Antibody substitutions against a thioesterase domain-containing protein

The target is a thioesterase domain-containing protein: MTVTAEAIYALAPYVRTLGVRFDRIAPDRVVARLAHSAALSTTGGGLHGGAVMGLADATAAVCAALNGSPGVAPATADSTTHFLRPVTDSAIATAVPMRVSARQVVVTVEVRDASGELCAHVVQTVRLLPPGT

The starting antibody Fv, numbered sequentially along each chain: VH: QVQLVQSGAEVKKPGSSVKVSCKASGYTFTYYLISWVRQAPGQGLEYLGYIVPKTGYINYNEKFKGRVTITADKSTSTAYMELSSLRSEDTAVYYCARDTIGLFSAENIFVWGQGTMVTVSS VL: DVVMTQSPLSLPVTLGQPASISCRSSQSLLAPNGDNVLNWFQQRPGQSPRRLIYKASDRDSGVPDRFSGSGSGTDFTLKISRVEAEDVGVYYCMQELEVPFTFGQGTKLEIK

Backbone model:
């Protein structure tokens, strides 16, 4: 099975709508980015916290799916985001698996700006749904 | 075995519409996207778009400027492609295909329908 | 749109001899997962296309080992080590990296 950005966009179109682009797709680490734009702004001019959470969720879901059996579907069970600094340019999310089990993956996501500063830290529990659900 | 069976050949006048059907069997219809591709006589292949039958999400080739409508009926495992405002340039064989892009299962099977000849008389 | 360019467009080959078809894309087909998202299809006269190669180099199930694919990035090659009569037809490369998915113009293989 080939996991490309277009496959992700076809199966989860919100990821394309938000504007997420993938730089690396591998089971040990998934890297994705989201450019700031006026349409994604919060009242203070930085990237909206919902957009940061959306980027982190997409990145974590891909990471979790890659650590499951072929063809599983990821489903978010929990997500906790600590917002540390505003993102004013690009958000770069790096997701790594923290704990892999048969039915779920706990993923950590670090969201950094273009300068490399940590802007958000996310811990997300992703369920792995078997075929037919 | 995965199989796509398309509706029969059609002859149409310019300005009318055509709707081609593509009935799937041998796999779970909702798991895999269906693509539509056409081939004018003596020419190459041109991509029209795809549908994800589970969700109804569609991606259209912008070239067709809203003349193409792609749908799916999950209850009959059938995808449809409708092309409106037909022109003589739309004369082609129209194919549906099951791509390997899909939900849940990682079946690596790319299968084409038999094709449907659409002739637009000038 | 990603433009796919094949050469040659017409390929007469003597039975039993090798054949080689080139496909070039207007941008890299290397996906973030490290795969080249390039397919090769064969269309025999009067038939629907059939996939031969995916990921630039992986042979599809039931495809004879005389067919091989190679290349990366923007330059790809399909080779037939010993052409047989049943290989007559048109060969297409196709990219699935970006929508709309696009095909090369086709290479018509004939026995001379």
């Amino acid at each position: 099975m080939t996991v490309t950005a277009e496959a992700i966009y076809a199966l989860a179109p919100y990821v394309r709508t938000l504007g997420v682009r993938f730089d690396r797709i591998a089971p040990d680490r998934v890297v994705a980015r989201l450019a700031h734009s006026a349409a994604l702004s919060t009242t203070g001019g930085g990237l909206h916290g919902g957009a940061v959470m959306g980027l982190a969720d997409a990145t974590a879901a891909v990471c979790a799916a890659l650590n499951g059996s072929p063809g599983v579907a990821p489903a978010t069970a929990d997500s906790t985001t600590h917002f540390l600094r505003p993102v004013t340019d690009s958000a770069i999310a790096t997701a790594v698996p923290m704990r892999v089990s048969a039915r779920q993956v706990v993923v950590t996501v670090e969201v950094r700006d273009a300068s490399g500063e940590l802007c958000a830290h996310v811990v997300q529990t992703v369920r792995l749904l078997p075929p037919g659900t | 075995q995965v199989q796509l069976v398309q509706s029969g050949a059609e002859v149409k006048k310019p300005g009318s519409s055509v709707k081609v059907s593509c009935k799937a069997s041998g796999y779970t219809f909702t798991y895999y996207l269906i693509s539509w591709v056409r081939q004018a006589p003596g020419q190459g292949l041109e991509y029209l778009g795809y549908i994800v039958p589970k969700t109804g999400y569609i991606n259209y080739n912008e070239k067709f400027k809203g003349r193409v409508t792609i749908t799916a009926d999950k209850s009959t495992s059938t995808a449809y492609m409708e092309l409106s405002s037909l022109r003589s340039e739309d004369t082609a064989v129209y194919y549906c295909a099951r791509d390997t892009i899909g939900l849940f299962s990682a079946e690596n099977i790319f299968v084409w329908g038999q094709g449907t000849m659409v002739t637009v008389s000038s | 749109d990603v433009v796919m360019t094949q050469s040659p467009l017409s390929l007469p080959v003597t039975l039993g001899q090798p054949a080689s078809i080139s496909c070039r894309s207007s941008q890299s087909l290397l996906a973030p997962n490290g795969d080249n998202v390039l397919n090769w299809f064969q269309q025999r006269p009067g038939q629907s296309p059939r996939r031969l190669i995916y990921k630039a180099s992986d042979r599809d199930s039931g495809v004879p080992d005389r067919f091989s694919g190679s290349g990366s990035g923007t330059d790809f090659t399909l080779k037939i080590s010993r052409v047989e009569a049943e290989d007559v037809g048109v060969y297409y490369c196709m990219q699935e990296l970006e929508v709309p998915f696009t095909f090369g113009q086709g290479t018509k293989l004939e026995i001379k």

Every structure and every effect on binding described here is computed, not measured.

1. The first candidate puts glutamate in place of heavy-chain Ala106, which has no lasting contact with the target. By the model, it is less likely to bind than the starting design, which remains the incumbent. The glutamate hydrogen-bonds to target Thr2, but heavy-chain Ile101 shifts from target Ala7 to Leu11, and heavy-chain Phe104 leaves target Ala73. The new bond may not repay this disturbance of CDR-H3.

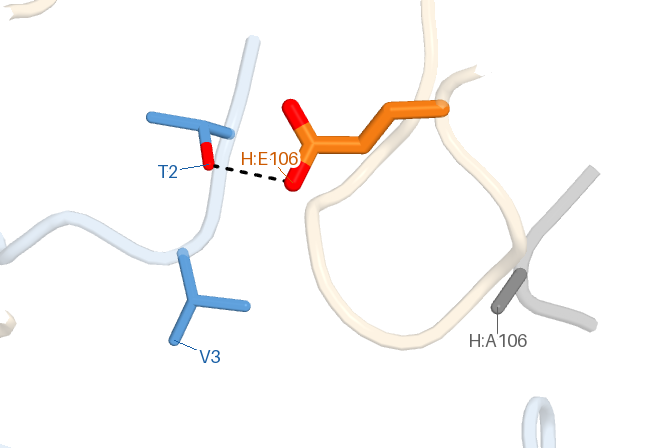
Glutamate (orange) in place of heavy-chain Ala106 (gray, overlaid on the new pose), with target Thr2 and Val3 (blue). These views use one predicted model apiece and draw its polar contacts as dashes; the text goes by what most predictions agree on, which may be fewer bonds.

2. This candidate has tyrosine in place of heavy-chain Leu33, which grazes target Ala10, and phenylalanine in place of heavy-chain Tyr57, which rests on target Ala10 and Pro13 and hydrogen-bonds to Arg16. The model finds it far less likely to bind, and it is dropped. No reliable complex emerges, so contacts cannot show which substitution is responsible.

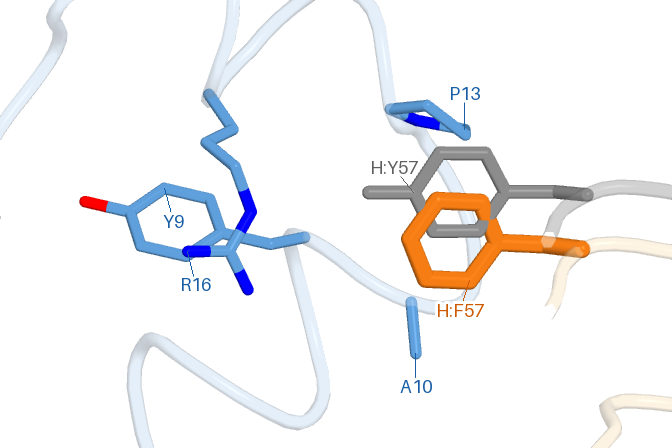
Phenylalanine in place of heavy-chain Tyr57, with target Tyr9, Ala10, Pro13 and Arg16.

3. Next comes leucine alone in place of heavy-chain Tyr57, the partner of target Ala10, Pro13 and Arg16. Predicted binding is about as likely as before, and the incumbent stays. Leucine still covers target Ala10 and Pro13 but cannot bond to Arg16, while heavy-chain Thr55 gains a hydrogen bond to the target backbone. Nonpolar packing may matter more here than the tyrosine hydroxyl.

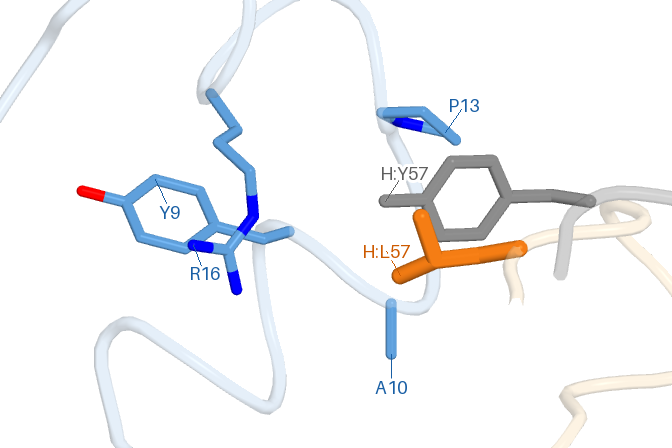
Leucine in place of heavy-chain Tyr57, with target Tyr9, Ala10, Pro13 and Arg16.

4. Leucine goes in place of light-chain Pro32, which lies along target Phe22 through Ile25 and shares a backbone hydrogen bond with Ile25. With it comes proline in place of light-chain Val99, which touches target Glu6. This candidate is more likely to bind, by the model, and becomes the incumbent. Both new residues keep their predecessors' packing partners, though the backbone bond is absent. Elsewhere, heavy-chain Tyr31 and Leu33 reach target Leu11 and Met1, respectively. The whole interface may settle more snugly, but neither substitution can be credited alone.

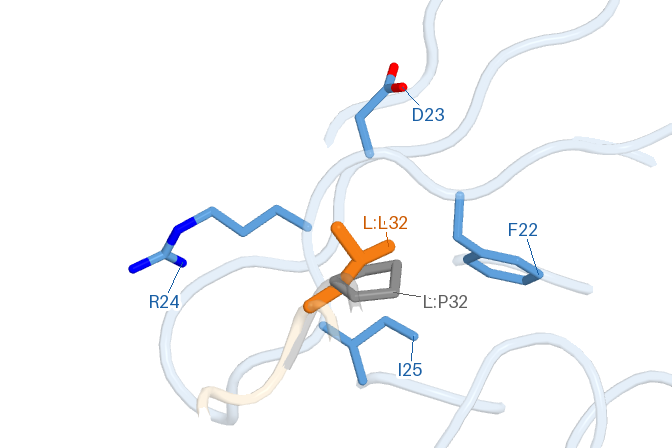
Leucine in place of light-chain Pro32, with target Phe22 through Ile25.

5. This candidate carries methionine in place of light-chain Asn33, which hydrogen-bonds to the backbone of target Val3, and alanine in place of light-chain Val37, which meets target Thr2 and Thr4. Binding becomes more likely in the model, so both are carried forward. Methionine lies against target Val3, Ile25 and Leu66, while alanine only brushes the threonines. Light-chain Leu32 gains a backbone bond to target Val3. Covering the hydrophobic patch plausibly helps, though the smaller alanine may also contribute by making room.

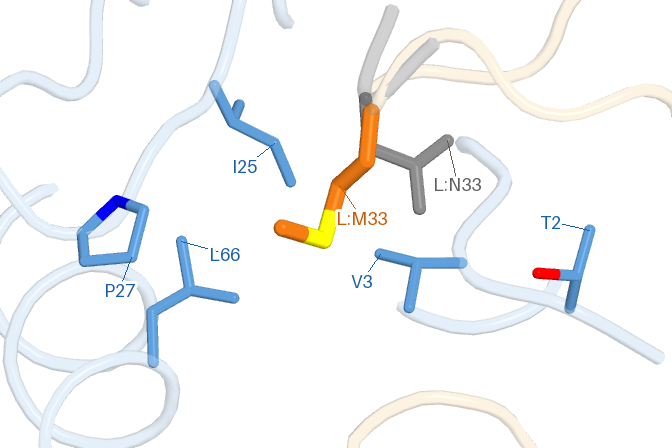
Methionine in place of light-chain Asn33, with target Val3, Ile25 and Leu66.

6. Asparagine stands in place of heavy-chain Tyr50, which hydrogen-bonds to target Glu6 and touches Ala10, and tyrosine in place of heavy-chain Phe104, which contacts target Leu11. The pair is far less likely to bind, by the model, and the incumbent holds. The predicted arrangement is too uncertain to read. Asparagine may be too short to reach target Glu6, or the added hydroxyl may suit nonpolar surroundings poorly.

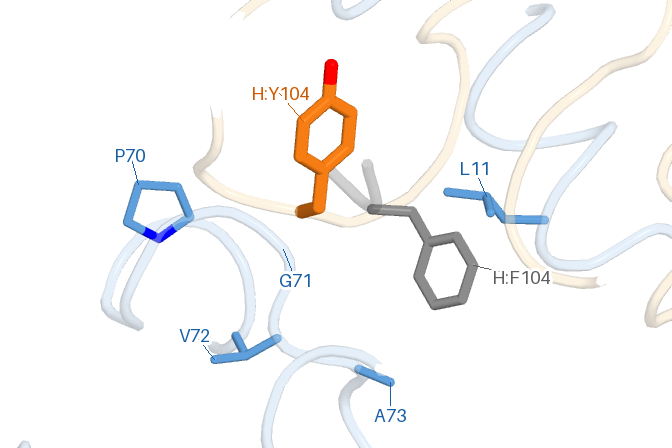
Tyrosine in place of heavy-chain Phe104, overlaid on the earlier pose, with target Leu11 and Pro70 through Ala73.

7. Here the only substitution is serine in place of heavy-chain Thr28, which skims target Gly132 and Thr133. The model rates this candidate more likely to bind, making it the incumbent. Serine has no persistent target contact. Elsewhere, heavy-chain Leu33 and Asp99 gain packing against target Met1, and heavy-chain Tyr57 against target Arg16, while other contacts lapse. The local contacts do not explain the gain, which may be indirect.

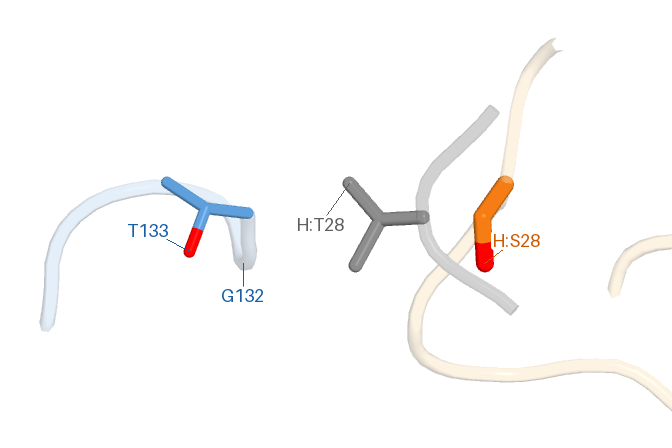
Serine in place of heavy-chain Thr28, with target Gly132 and Thr133.

8. Arginine goes in place of heavy-chain Tyr50, the hydrogen-bond partner of target Glu6, and valine in place of light-chain Met33, which covers target Val3, Ile25 and Leu66. Predicted binding is far less likely, and neither is kept. The model cannot place the antibody with confidence. Arginine might fit poorly despite a charge that complements glutamate, or the short, branched valine might fall short of the hydrophobic patch.

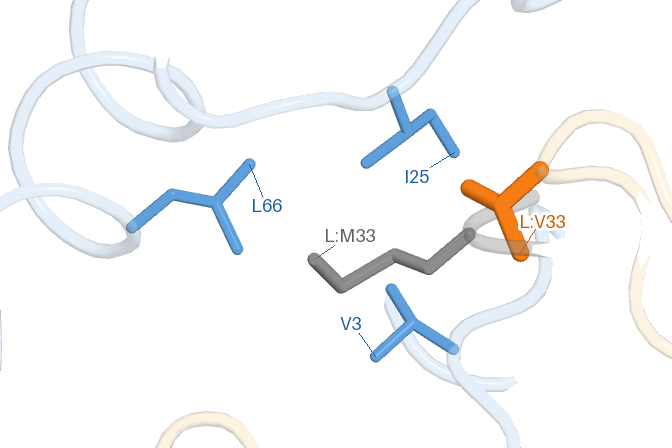
Valine in place of light-chain Met33, with target Val3, Ile25 and Leu66.

9. This candidate has methionine in place of heavy-chain Phe104, now against target Leu11, Ala65, Ala73 and Pro74. It also has valine in place of light-chain Leu32, which touches target Thr4, Ile8, Phe22 and Ile25 and forms backbone bonds with Val3 and Ile25. By the model it is far less likely to bind, leaving the incumbent unchanged. There is no dependable structure to inspect. Both replacements are nonpolar, suggesting that shape matters at one or both sites.

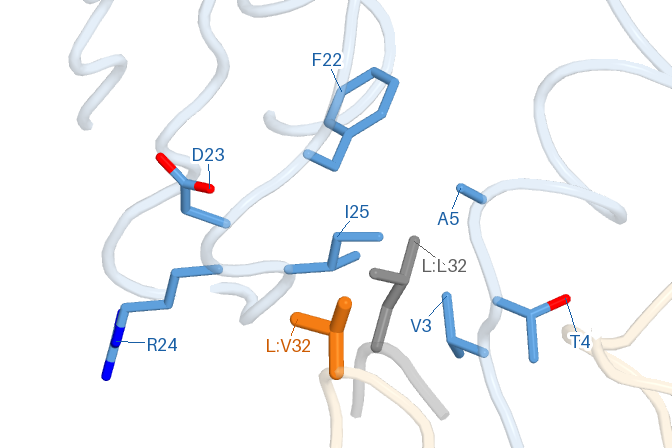
Valine in place of light-chain Leu32, with target Val3, Thr4, Phe22 and Ile25.

10. Asparagine is tried in place of heavy-chain Asp99, which touches target Met1 and hydrogen-bonds to its backbone. The modelled likelihood of binding is essentially unchanged, so aspartate stays. Asparagine makes the same contacts, which suggests that the negative charge is dispensable while the hydrogen bond survives.

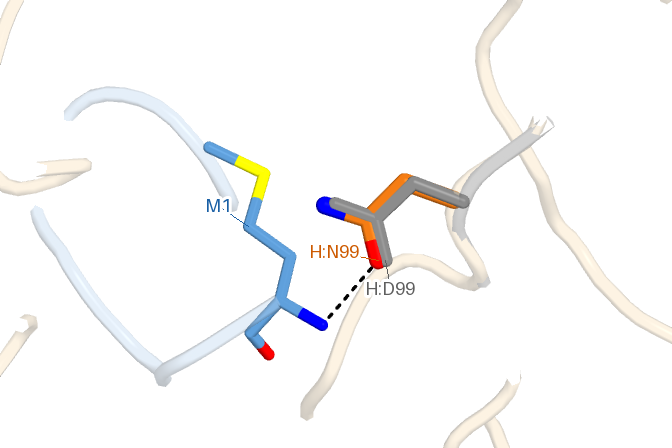
Asparagine in place of heavy-chain Asp99, with target Met1.

11. The next candidate puts leucine in place of light-chain Glu96, which only lightly contacts target Met1 and Thr4. It comes out less likely to bind in the model and is set aside. Leucine just grazes target Thr4. Heavy-chain Leu33 loses its packing against target Met1, and heavy-chain Asp99 its hydrogen bond there. The glutamate may help position the target's amino terminus, perhaps through charge attraction.

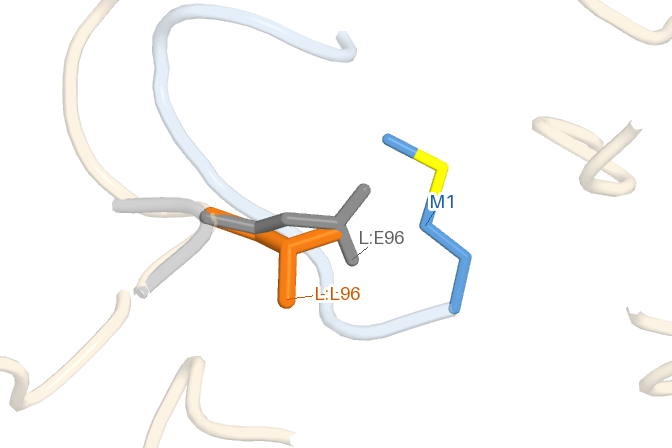
Leucine in place of light-chain Glu96, with target Met1.

12. Tyrosine in place of heavy-chain Phe104 is combined with asparagine in place of light-chain Met33. The phenylalanine meets target Leu11, Ala65, Ala73 and Pro74, and the methionine meets target Val3, Ile25 and Leu66. The model judges binding far less likely, and the incumbent remains. Tyrosine sits instead by target Pro70 and Gly71, asparagine retains only target Val3, and heavy-chain Leu103 loses target Ala65 and Leu66. Added polarity at either site, or both, probably loosens the hydrophobic packing.

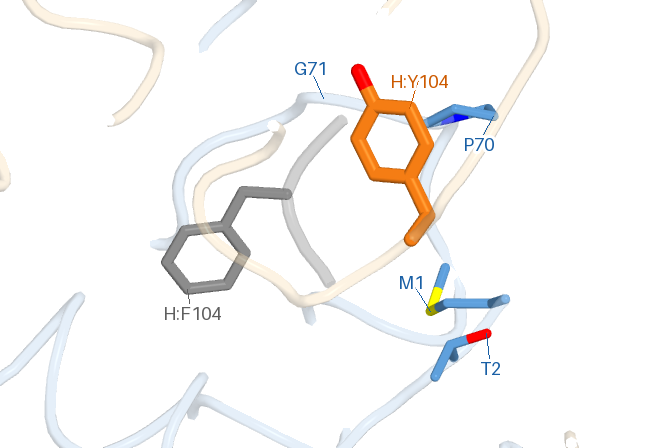
Tyrosine in place of heavy-chain Phe104, the old binder overlaid on the new pose, with target Met1, Thr2, Pro70 and Gly71.

13. Leucine goes in place of heavy-chain Thr100, whose backbone bonds to that of target Met1, and asparagine in place of light-chain Ala31, which sits against target Thr4. Far less likely to bind by the model, this candidate is discarded. No trustworthy complex is predicted. Both side chains grow, so crowding near the target's first residues is one possible cause.

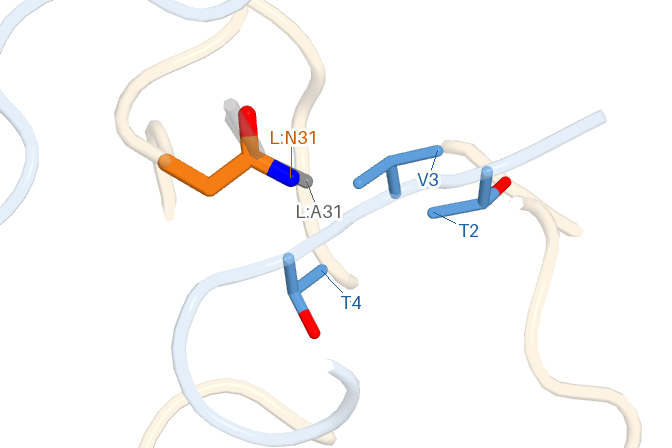
Asparagine in place of light-chain Ala31, with target Thr2, Val3 and Thr4.

14. This candidate has tyrosine in place of heavy-chain Leu103, which nestles among target Val3, Leu11, Ala65 and Leu66, and serine in place of heavy-chain Ala106, now touching target Pro70. The model makes it far less likely to bind than the incumbent, and neither substitution is adopted. Tyrosine gains target Met1 and a backbone bond with Gly71 but loses Leu11 and Leu66, while serine scarcely reaches target Pro70. The bulkier ring may fit the hydrophobic surface poorly, though serine could share the blame.

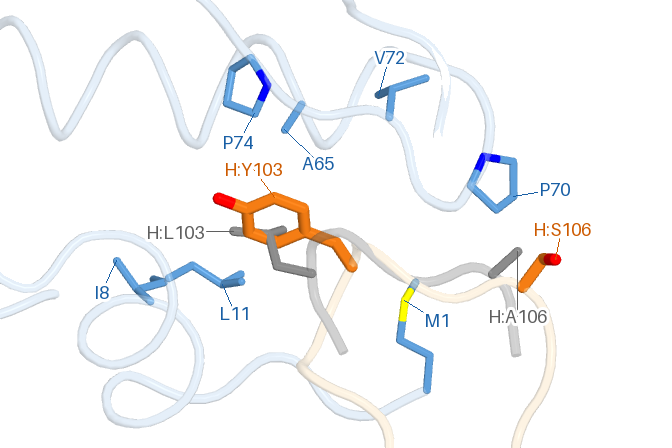
Tyrosine and serine in place of heavy-chain Leu103 and Ala106, with target Met1, Leu11, Ala65 and Pro70.

The best design overall is candidate 7, which by the model is far more likely to bind than the start. It carries light-chain Leu32, Met33, Ala37 and Pro99, and heavy-chain Ser28.

Its sequence: VH: QVQLVQSGAEVKKPGSSVKVSCKASGYSFTYYLISWVRQAPGQGLEYLGYIVPKTGYINYNEKFKGRVTITADKSTSTAYMELSSLRSEDTAVYYCARDTIGLFSAENIFVWGQGTMVTVSS VL: DVVMTQSPLSLPVTLGQPASISCRSSQSLLALMGDNALNWFQQRPGQSPRRLIYKASDRDSGVPDRFSGSGSGTDFTLKISRVEAEDVGVYYCMQELEPPFTFGQGTKLEIK

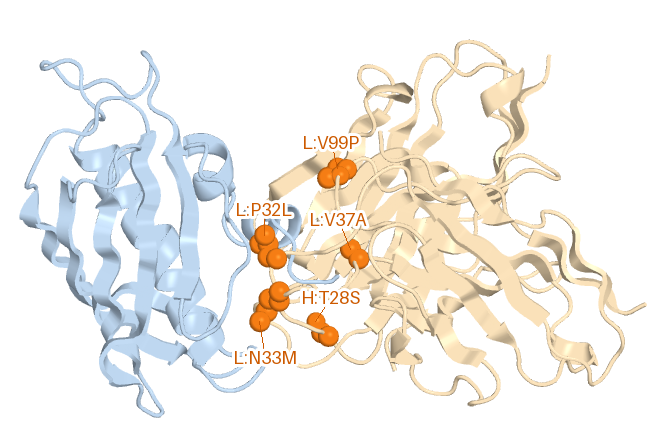
The final complex, with the target pale blue, the antibody pale orange and the substituted side chains as orange spheres.

Against this target, the predictions favor closely fitted nonpolar side chains at the center of the interface. Light-chain Leu32 and Met33 cover target Val3, Ile8, Phe22, Ile25 and Leu66, while heavy-chain Leu103 and Phe104 cover the surface around target Leu11, Ala65 and Pro74. They also favor keeping heavy-chain Tyr50 at target Glu6, a hydrogen-bonding side chain at heavy-chain position 99 for target Met1, and light-chain Glu96 nearby. Heavy-chain position 57 accepted tyrosine or leucine over target Ala10 and Pro13 in the starting design.

The predictions disfavor glutamate at heavy-chain position 106, polar or reshaped side chains in the hydrophobic center, and added bulk at heavy-chain Thr100 and light-chain Ala31. The last two cautions rest on paired substitutions, so each position's share remains uncertain.